Edits to a minibinder against a Flavobacterium DUF2846 domain-containing protein

Target, the DUF2846 domain-containing protein: MKNFKIKASILLFFIAYIFNSCSLKPMISEKNYLKNPKGNSINMDDLGNGKVLFYNYGYYCPAIECGRVTKVNIKANGVSFGQLNYGEYFIVDLANGDYVFETERRDVFLFKAKYNLKISNFTKVIKICGNTLHKSLKVTNSLPAEITQLRNLRSF

Starting minibinder: MSKKYVARVKNLDNPEEVAELEREVAERTSPRLARRVRRILDELRNLKDASDTEVEVTFDDDIMRIRIRFVDEDDERRVLELEGPIDEDD

Computed backbone of the complex, before any changes:
């Protein structure tokens, strides 16, 4: 008897059913992720002037409950930047200007937030933050020490 | 729960309104979601401008939605939207 399919939808149901109940839906990037010309070596001088690195190595420890920021969906001015998993980074072309960023992430609730970020020639690195009432994206302009451990996302 | 219900606190410095909101949430959702709501309200009450904070909870078709207007640590007005299934797993 095919008992596992009886209790849940068959489509991607093992993964999709669980994700629909407790996880964040995938988001496909509408931006091209730029290649790192030197493989895994990232030079800060190659960032800025419209090239911005986003990374998720977010860690949230409010008192005794600690956890990684597992996934964040990111949009800016309606354009999807995709889903950034823990341990990943991407680099995009991002013109100077004021952007309305929209982020989605999940703990018990699905958290949806919109906020403004200004992108200038000096904007190089944006990191994921996991704090509840803080913006999910923070301009740091510094690479994490663990950058060589993070996976560089790229357009296929 | 098939009908829409709305509960609001227009001002977090009114303890009777906050207690009523916590009661309404506890009656309509799981203990896990109710605990998360209480923690969020506690974080909001610790903001320096809690009197300028609004919380609206909507219960609609087994979905709980929470809309929060507040002033964050950077003195920026923010809107945070949360949603979850009313019948959350224990």
């Amino acid at each position: 008897m095919k008992n596992f399919k009886i209790k849940a939808s068959i489509l991607l149901f093992f993964i999709a059913y669980i994700f629909n109940s407790c996880s964040l839906k995938p988001m496909i990037s509408e931006k091209n992720y730029l290649k790192n010309p030197k493989g895994n070596s990232i030079n800060m001088d190659d960032l800025g002037n419209g090239k911005v690195l986003f990374y998720n190595y977010g860690y949230y420890c409010p008192a005794i409950e600690c956890g990684r920021v597992t996934k964040v969906n990111i949009k800016a001015n309606g354009v999807s930047f995709g889903q950034l998993n823990y341990g990943e980074y991407f680099i995009v072309d991002l013109a100077n200007g004021d952007y309305v960023f929209e982020t989605e992430r999940r703990d018990v609730f699905l958290f949806k937030a919109k906020y403004n970020l200004k992108i200038s020639n000096f904007t190089k690195v944006i990191k994921i933050c996991g704090n509840t009432l803080h913006k999910s994206l923070k301009v740091t302009n510094s690479l994490p020490a663990e950058i060589t451990q993070l996976r560089n996302l790229r357009s296929f | 729960m098939s009908k829409k219900y709305v509960a609001r606190v227009k001002n977090l410095d009114n303890p009777e309104e906050v207690a009523e909101l916590e009661r309404e949430v506890a009656e309509r959702t799981s203990p896990r979601l109710a605990r998360r709501v209480r923690r969020i309200l506690d974080e909001l009450r610790n903001l320096k401008d809690a009197s300028d904070t609004e919380v609206e909870v909507t219960f609609d078709d087994d979905i709980m939605r929470i809309r929060i207007r507040f002033v964050d640590e950077d003195d920026e007005r923010r809107v945070l939207e949360l949603e979850g299934p009313i019948d959350e797993d224990d």

All structures and binding outcomes described here are computed predictions, and none comes from an experiment.

(1) L33V+R39K+L82Y, made on the starting design as the first template, is predicted to impair binding severely. In the template, binder L33 on helix 2 touches target V108 and F109, binder L82 on strand 4 lies against target F109 and F111, and binder R39 has no stable partner. The variant cannot be placed reliably on the target. A bulky, polar-tipped tyrosine may fit poorly between the phenylalanines, but its effect is not isolated.

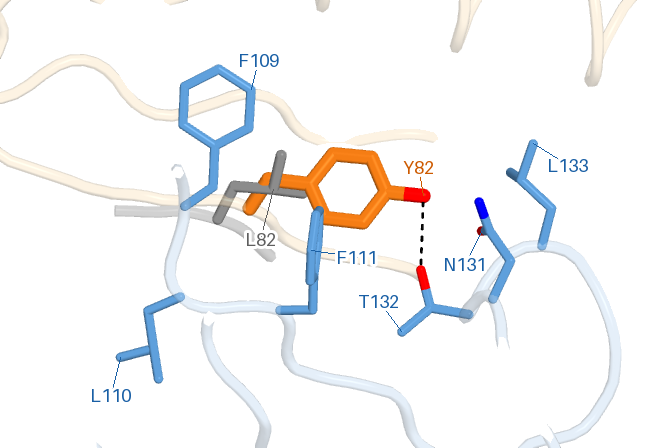
L82Y near target F109, F111 and L133, with the old side chain gray, the new one orange and target residues blue. Throughout, dashed lines are the polar contacts of just the one model drawn; the description keeps to bonds found in a majority of the models.

(2) L33V+I63W+V71L leaves predicted binding about the same, and the template stays. The shorter V33 keeps target F109 but gives up V108, which binder E88 now touches. Binder E73 loses its hydrogen bond to target H134. Positions 63 and 71 on strand 3 make no lasting target contact before or after, which may explain why even tryptophan is tolerated at 63.

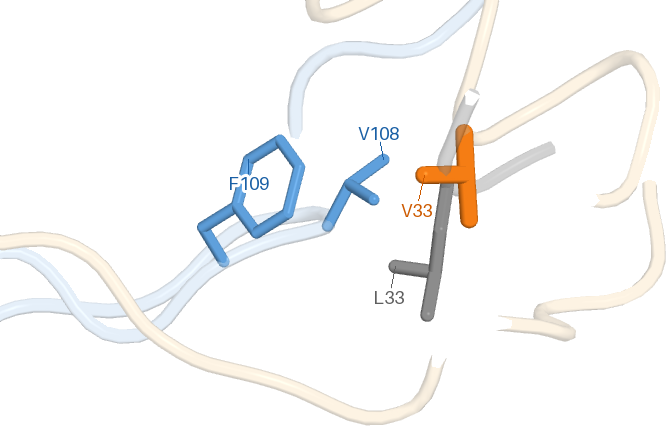
L33V beside target V108 and F109.

(3) E76D+R78Q+E81D, all on strand 4, comes out ahead in the prediction and becomes the template. Binder D76 keeps the salt bridge to target K135 and now also rests against it. Binder R78 touched target Y115 and K135 and hydrogen-bonded to the L133 backbone, whereas Q78 touches only K135. D81 preserves the backbone hydrogen bond with target K112. Binder D74 gains a salt bridge to target K138, while binder E73 loses its packing against H134. Removing a positive charge beside a target lysine plausibly outweighs the lost contacts, although the edits are not tested separately.

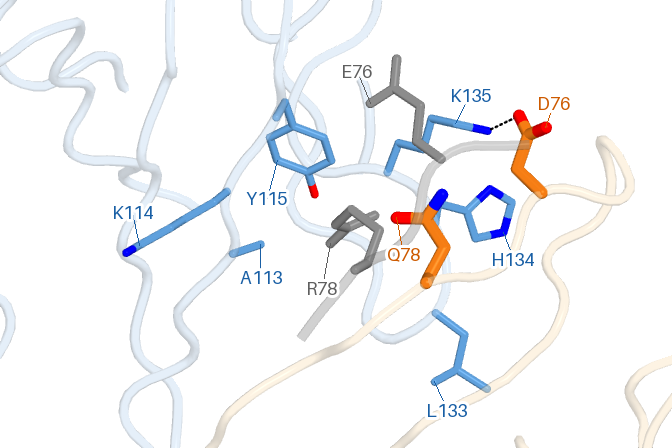
R78Q and E76D with target Y115, L133, H134 and K135.

(4) E43K+D72S+E88L gives a large predicted loss, with no dependable binding mode. In the template, binder E43 on helix 2 lies against target T132 and L133, binder D72 forms a salt bridge with target K135, and binder E88 only grazes target Y17. Serine cannot replace that salt bridge, and every edit removes negative charge, which may be unfavorable at a lysine-rich site.

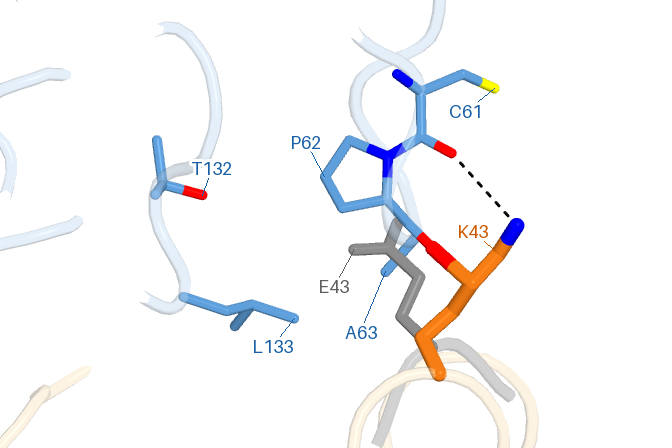
E43K near target C61, P62, A63, T132 and L133.

(5) R39Q+F70Y+V71I is predicted to improve binding and is carried forward as the template. On strand 3, Y70 keeps the ring's contact with target L133 and adds a hydrogen bond to that residue's backbone. Binder E73 again lies against target H134. Q39 drops the arginine's marginal contact with target E65, and position 71 still has no steady partner. The new hydroxyl is the most visible explanation, though the other edits may contribute.

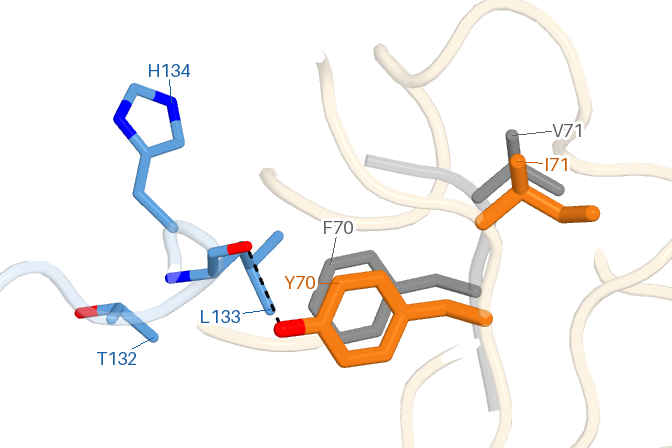
F70Y and V71I with target T132, L133 and H134.

(6) E43L+D49N+D90N comes out behind in the prediction. L43 retains the contacts with target T132 and L133 and removes a like-charge pairing with target E65, which might have been expected to help. Binder loop positions 49 and 90 have no steady target contact in either form. Apart from binder E83 losing its packing against target L110, the contacts do not explain the result.

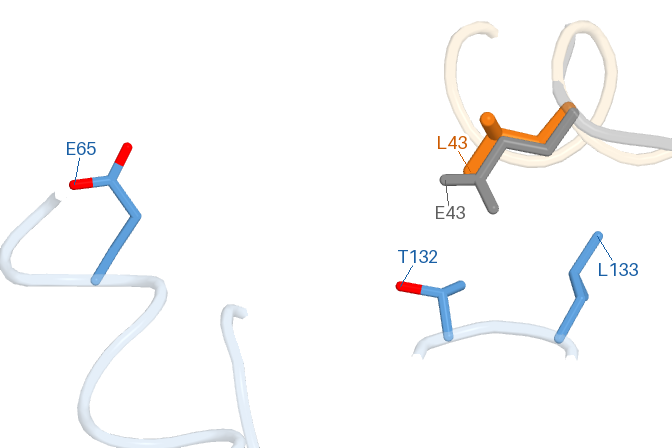
E43L beside target E65, T132 and L133.

(7) For E43N+E73F+V79L, the predicted loss is large, and no reliable complex emerges. The edits shorten the binder side chain that meets target T132 and L133, remove the loop carboxylate that hydrogen-bonds to target H134, and enlarge a strand 4 residue that only brushes target K112 and A113. Which change matters most is unresolved.

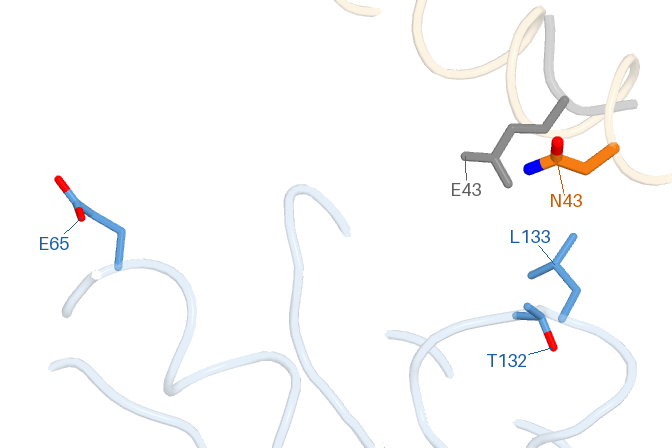
E43N with target E65, T132 and L133.

(8) L33V+M64Y+L82V falls far behind in the prediction and has no well-defined placement. All three original binder residues touch target F109, with L33 also reaching V108 and L82 reaching F111. Because L33V is tolerated in variant 2, suspicion falls on the rigid tyrosine at 64, the shorter valine at 82, or the combined reshaping of the pocket around target F109.

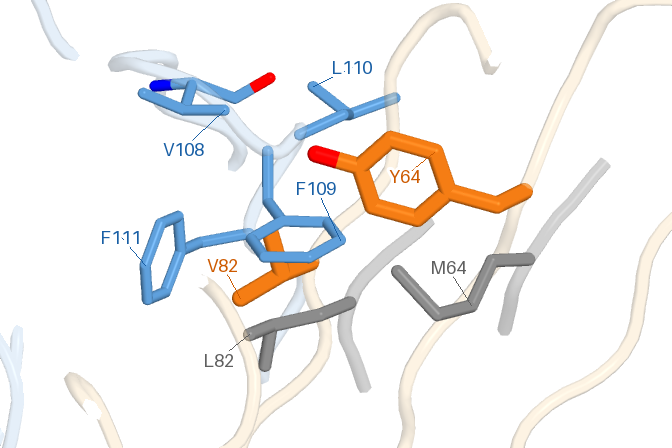
L82V and M64Y, laid onto the template's pose, with target V108, F109, L110 and F111.

(9) I40H+D76W+Q78Y is predicted to impair binding greatly, leaving the binder's position uncertain. Template I40 on helix 2 sits against target F109 and F111, a nonpolar setting that probably suits histidine poorly. Binder D76 and Q78 both contact target K135, and aromatic replacements there remove a salt-bridging group while adding bulk. Either region could account for the loss.

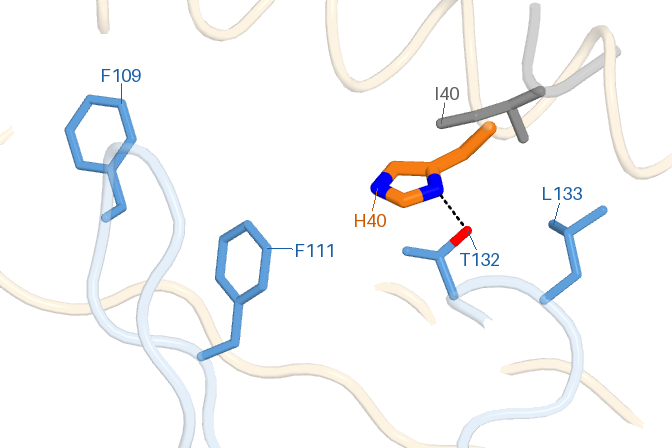
I40H among target F109, F111, T132 and L133.

(10) E73Q+L80F+E83G brings a large predicted loss, although a complex is still modelled. Q73 no longer engages target H134, and F80 shifts from target F111 to A113 and L133. G83 keeps the backbone hydrogen bond with target L110 but has no side chain to cover L110 or pair with K112. Binder I68 gains contact with target L133 as L47 and Y70 lose their packing there, and D76 sits less closely against target K135. Glycine may also loosen strand 4, compounding these changes.

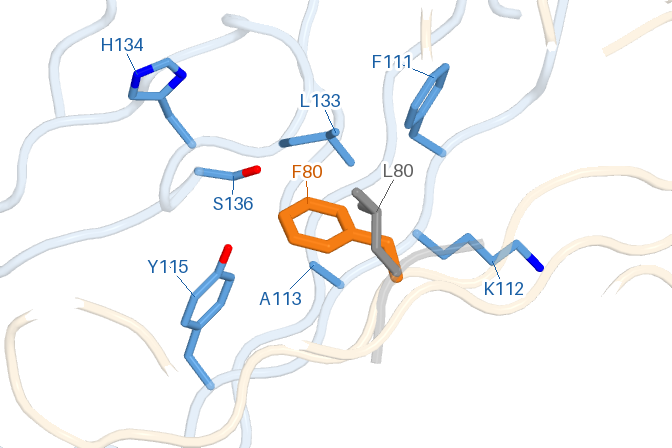
L80F with target F111, A113, Y115 and L133.

(11) With L33V+E73A+Q78F, predicted binding is essentially unchanged, and the template is kept. V33 again releases target V108 and A73 releases H134, while F78 spreads across target A113, Y115 and K135. Among other shifts, binder L47 reaches target H134 and binder D74 loses its salt bridge to K135. The broader aromatic contact may offset these losses, and binder E73 appears dispensable in this setting.

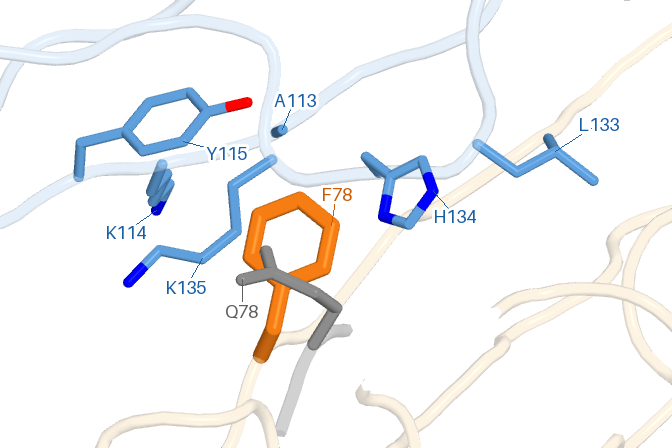
Q78F beside target A113, Y115 and K135.

(12) E43D+E73R+L82I comes out far behind in the prediction, without a trustworthy complex. D43 keeps the negative charge that lay near target E65 but has less reach toward T132 and L133. R73 reverses a charge next to the acidic binder residues that engage target K135. I82 moves a branch closer to the backbone where leucine met target F109 and F111. Any of these could contribute.

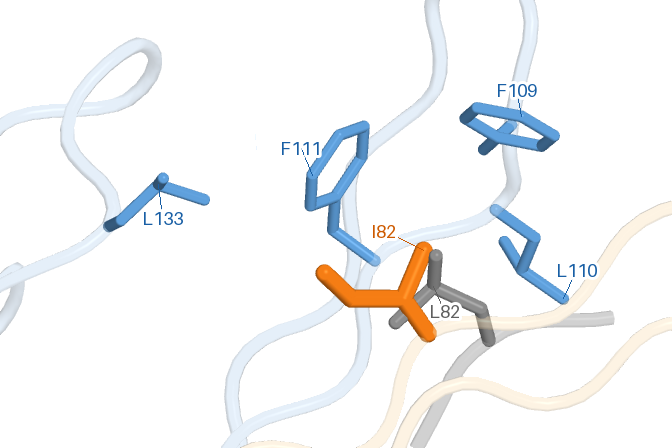
L82I near target F109, L110, F111 and L133.

(13) M64I+I66L+L80W yields neither a predicted gain nor a loss and is not adopted. Both strand 3 replacements still touch target F109. Where L80 met only target F111, W80 also reaches R105, K112, A113, L133 and S136 and hydrogen-bonds to the L133 backbone. Binder I86 gains target R106, F109 and L110, but binder E43 parts from L133 and E73 from H134. A wider contact area thus need not improve predicted binding.

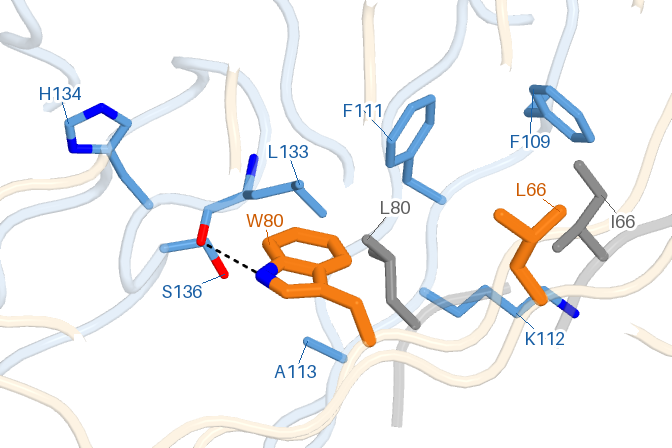
L80W and I66L with target F109, F111, K112, A113, L133 and S136.

(14) E73Y+L82S+E83K is predicted to impair binding sharply, and the variant finds no convincing placement. S82 puts a small polar group where leucine covered target F109 and F111. K83 puts a positive charge where glutamate paired with target K112, and Y73 replaces the partner of target H134. Lost hydrophobic contact and charge repulsion are plausible causes.

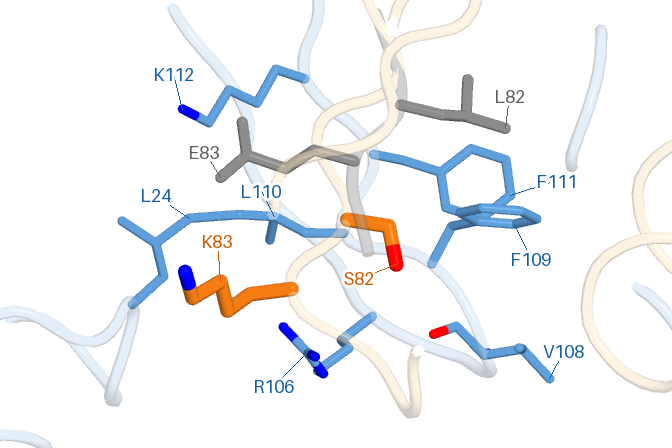
E83K and L82S, laid onto the template's pose, with target F109, L110, F111 and K112.

(15) E43V+E73S+D81F produces a large predicted loss, with the bound arrangement unresolved. V43 and S73 shorten side chains that met target T132, L133 and H134. Binder D81 bonds to target K112 through its backbone, which phenylalanine could in principle also do, so that contact offers no clear explanation. The removal of acidic groups at all three positions may matter.

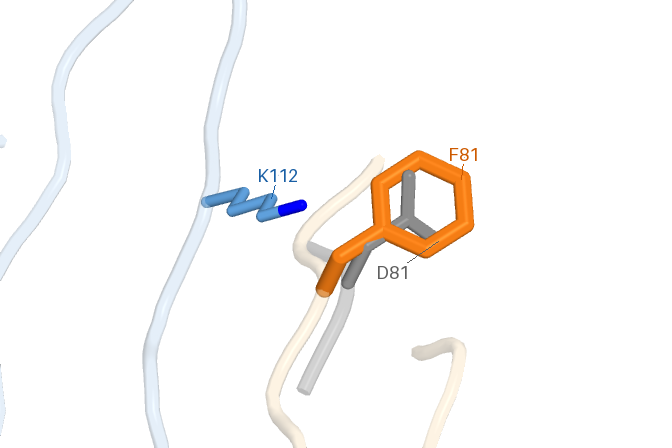
D81F, laid onto the template's pose, beside target K112.

(16) Y70F+L82A+E83D comes out behind in the prediction. F70 still touches target L133 but loses the hydrogen bond to its backbone. A82 remains against target F109 and F111 with less surface to offer. D83 keeps the backbone bond with target L110 but loses both the packing there and the K112 salt bridge, presumably for lack of reach. Since the complex survives with alanine at 82, reduced size alone is unlikely to explain the larger losses in the valine and serine variants.

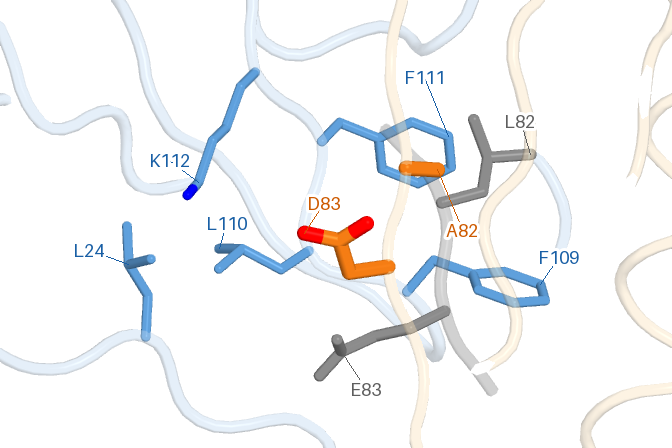
E83D and L82A with target F109, L110, F111 and K112.

The best design in the prediction is variant 5, which carries R39Q+F70Y+V71I+E76D+R78Q+E81D relative to the start and has a confidently modelled interface.

Its sequence: MSKKYVARVKNLDNPEEVAELEREVAERTSPRLARRVRQILDELRNLKDASDTEVEVTFDDDIMRIRIRYIDEDDDRQVLDLEGPIDEDD

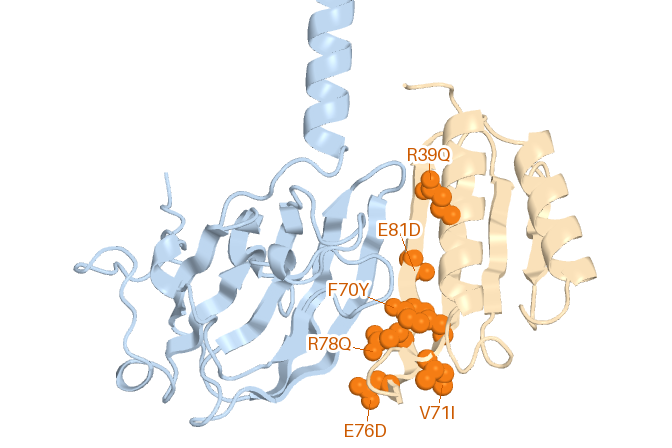
The final complex, with the target pale blue, the binder pale orange and side chains that differ from the start as orange spheres.

The predictions favor a nonpolar pocket around target V108, F109 and F111, formed by binder L33, V37, I40, M64, I66, L80 and L82, with binder R36 pairing with target D107 at its rim. Conservative swaps at 33, 64 and 66 are tolerated, as is tryptophan at 80 in the combination tried. Leucine is the safest choice at 82, since every variant replacing it falls behind, though always with other edits present. Beside this pocket, binder positions 81 and 83 form backbone hydrogen bonds with target K112 and L110, and glutamate at 83 has the length and charge to pair with the K112 side chain.

At the target loop from T132 to K135, the predictions favor binder E43, L44 and L47 against L133, with tyrosine at 70 to bond to its backbone. They also favor acidic residues at 72, 74 and 76 around target K135, and an uncharged residue such as glutamine at 78. Binder E73 contacts target H134 but appears less essential. The changes to avoid, all inferred from combined edits, are polar groups in the phenylalanine pocket, shortening or charge reversal at 83, removal of the acids around target K135, and replacement of binder E43, despite its closeness to target E65.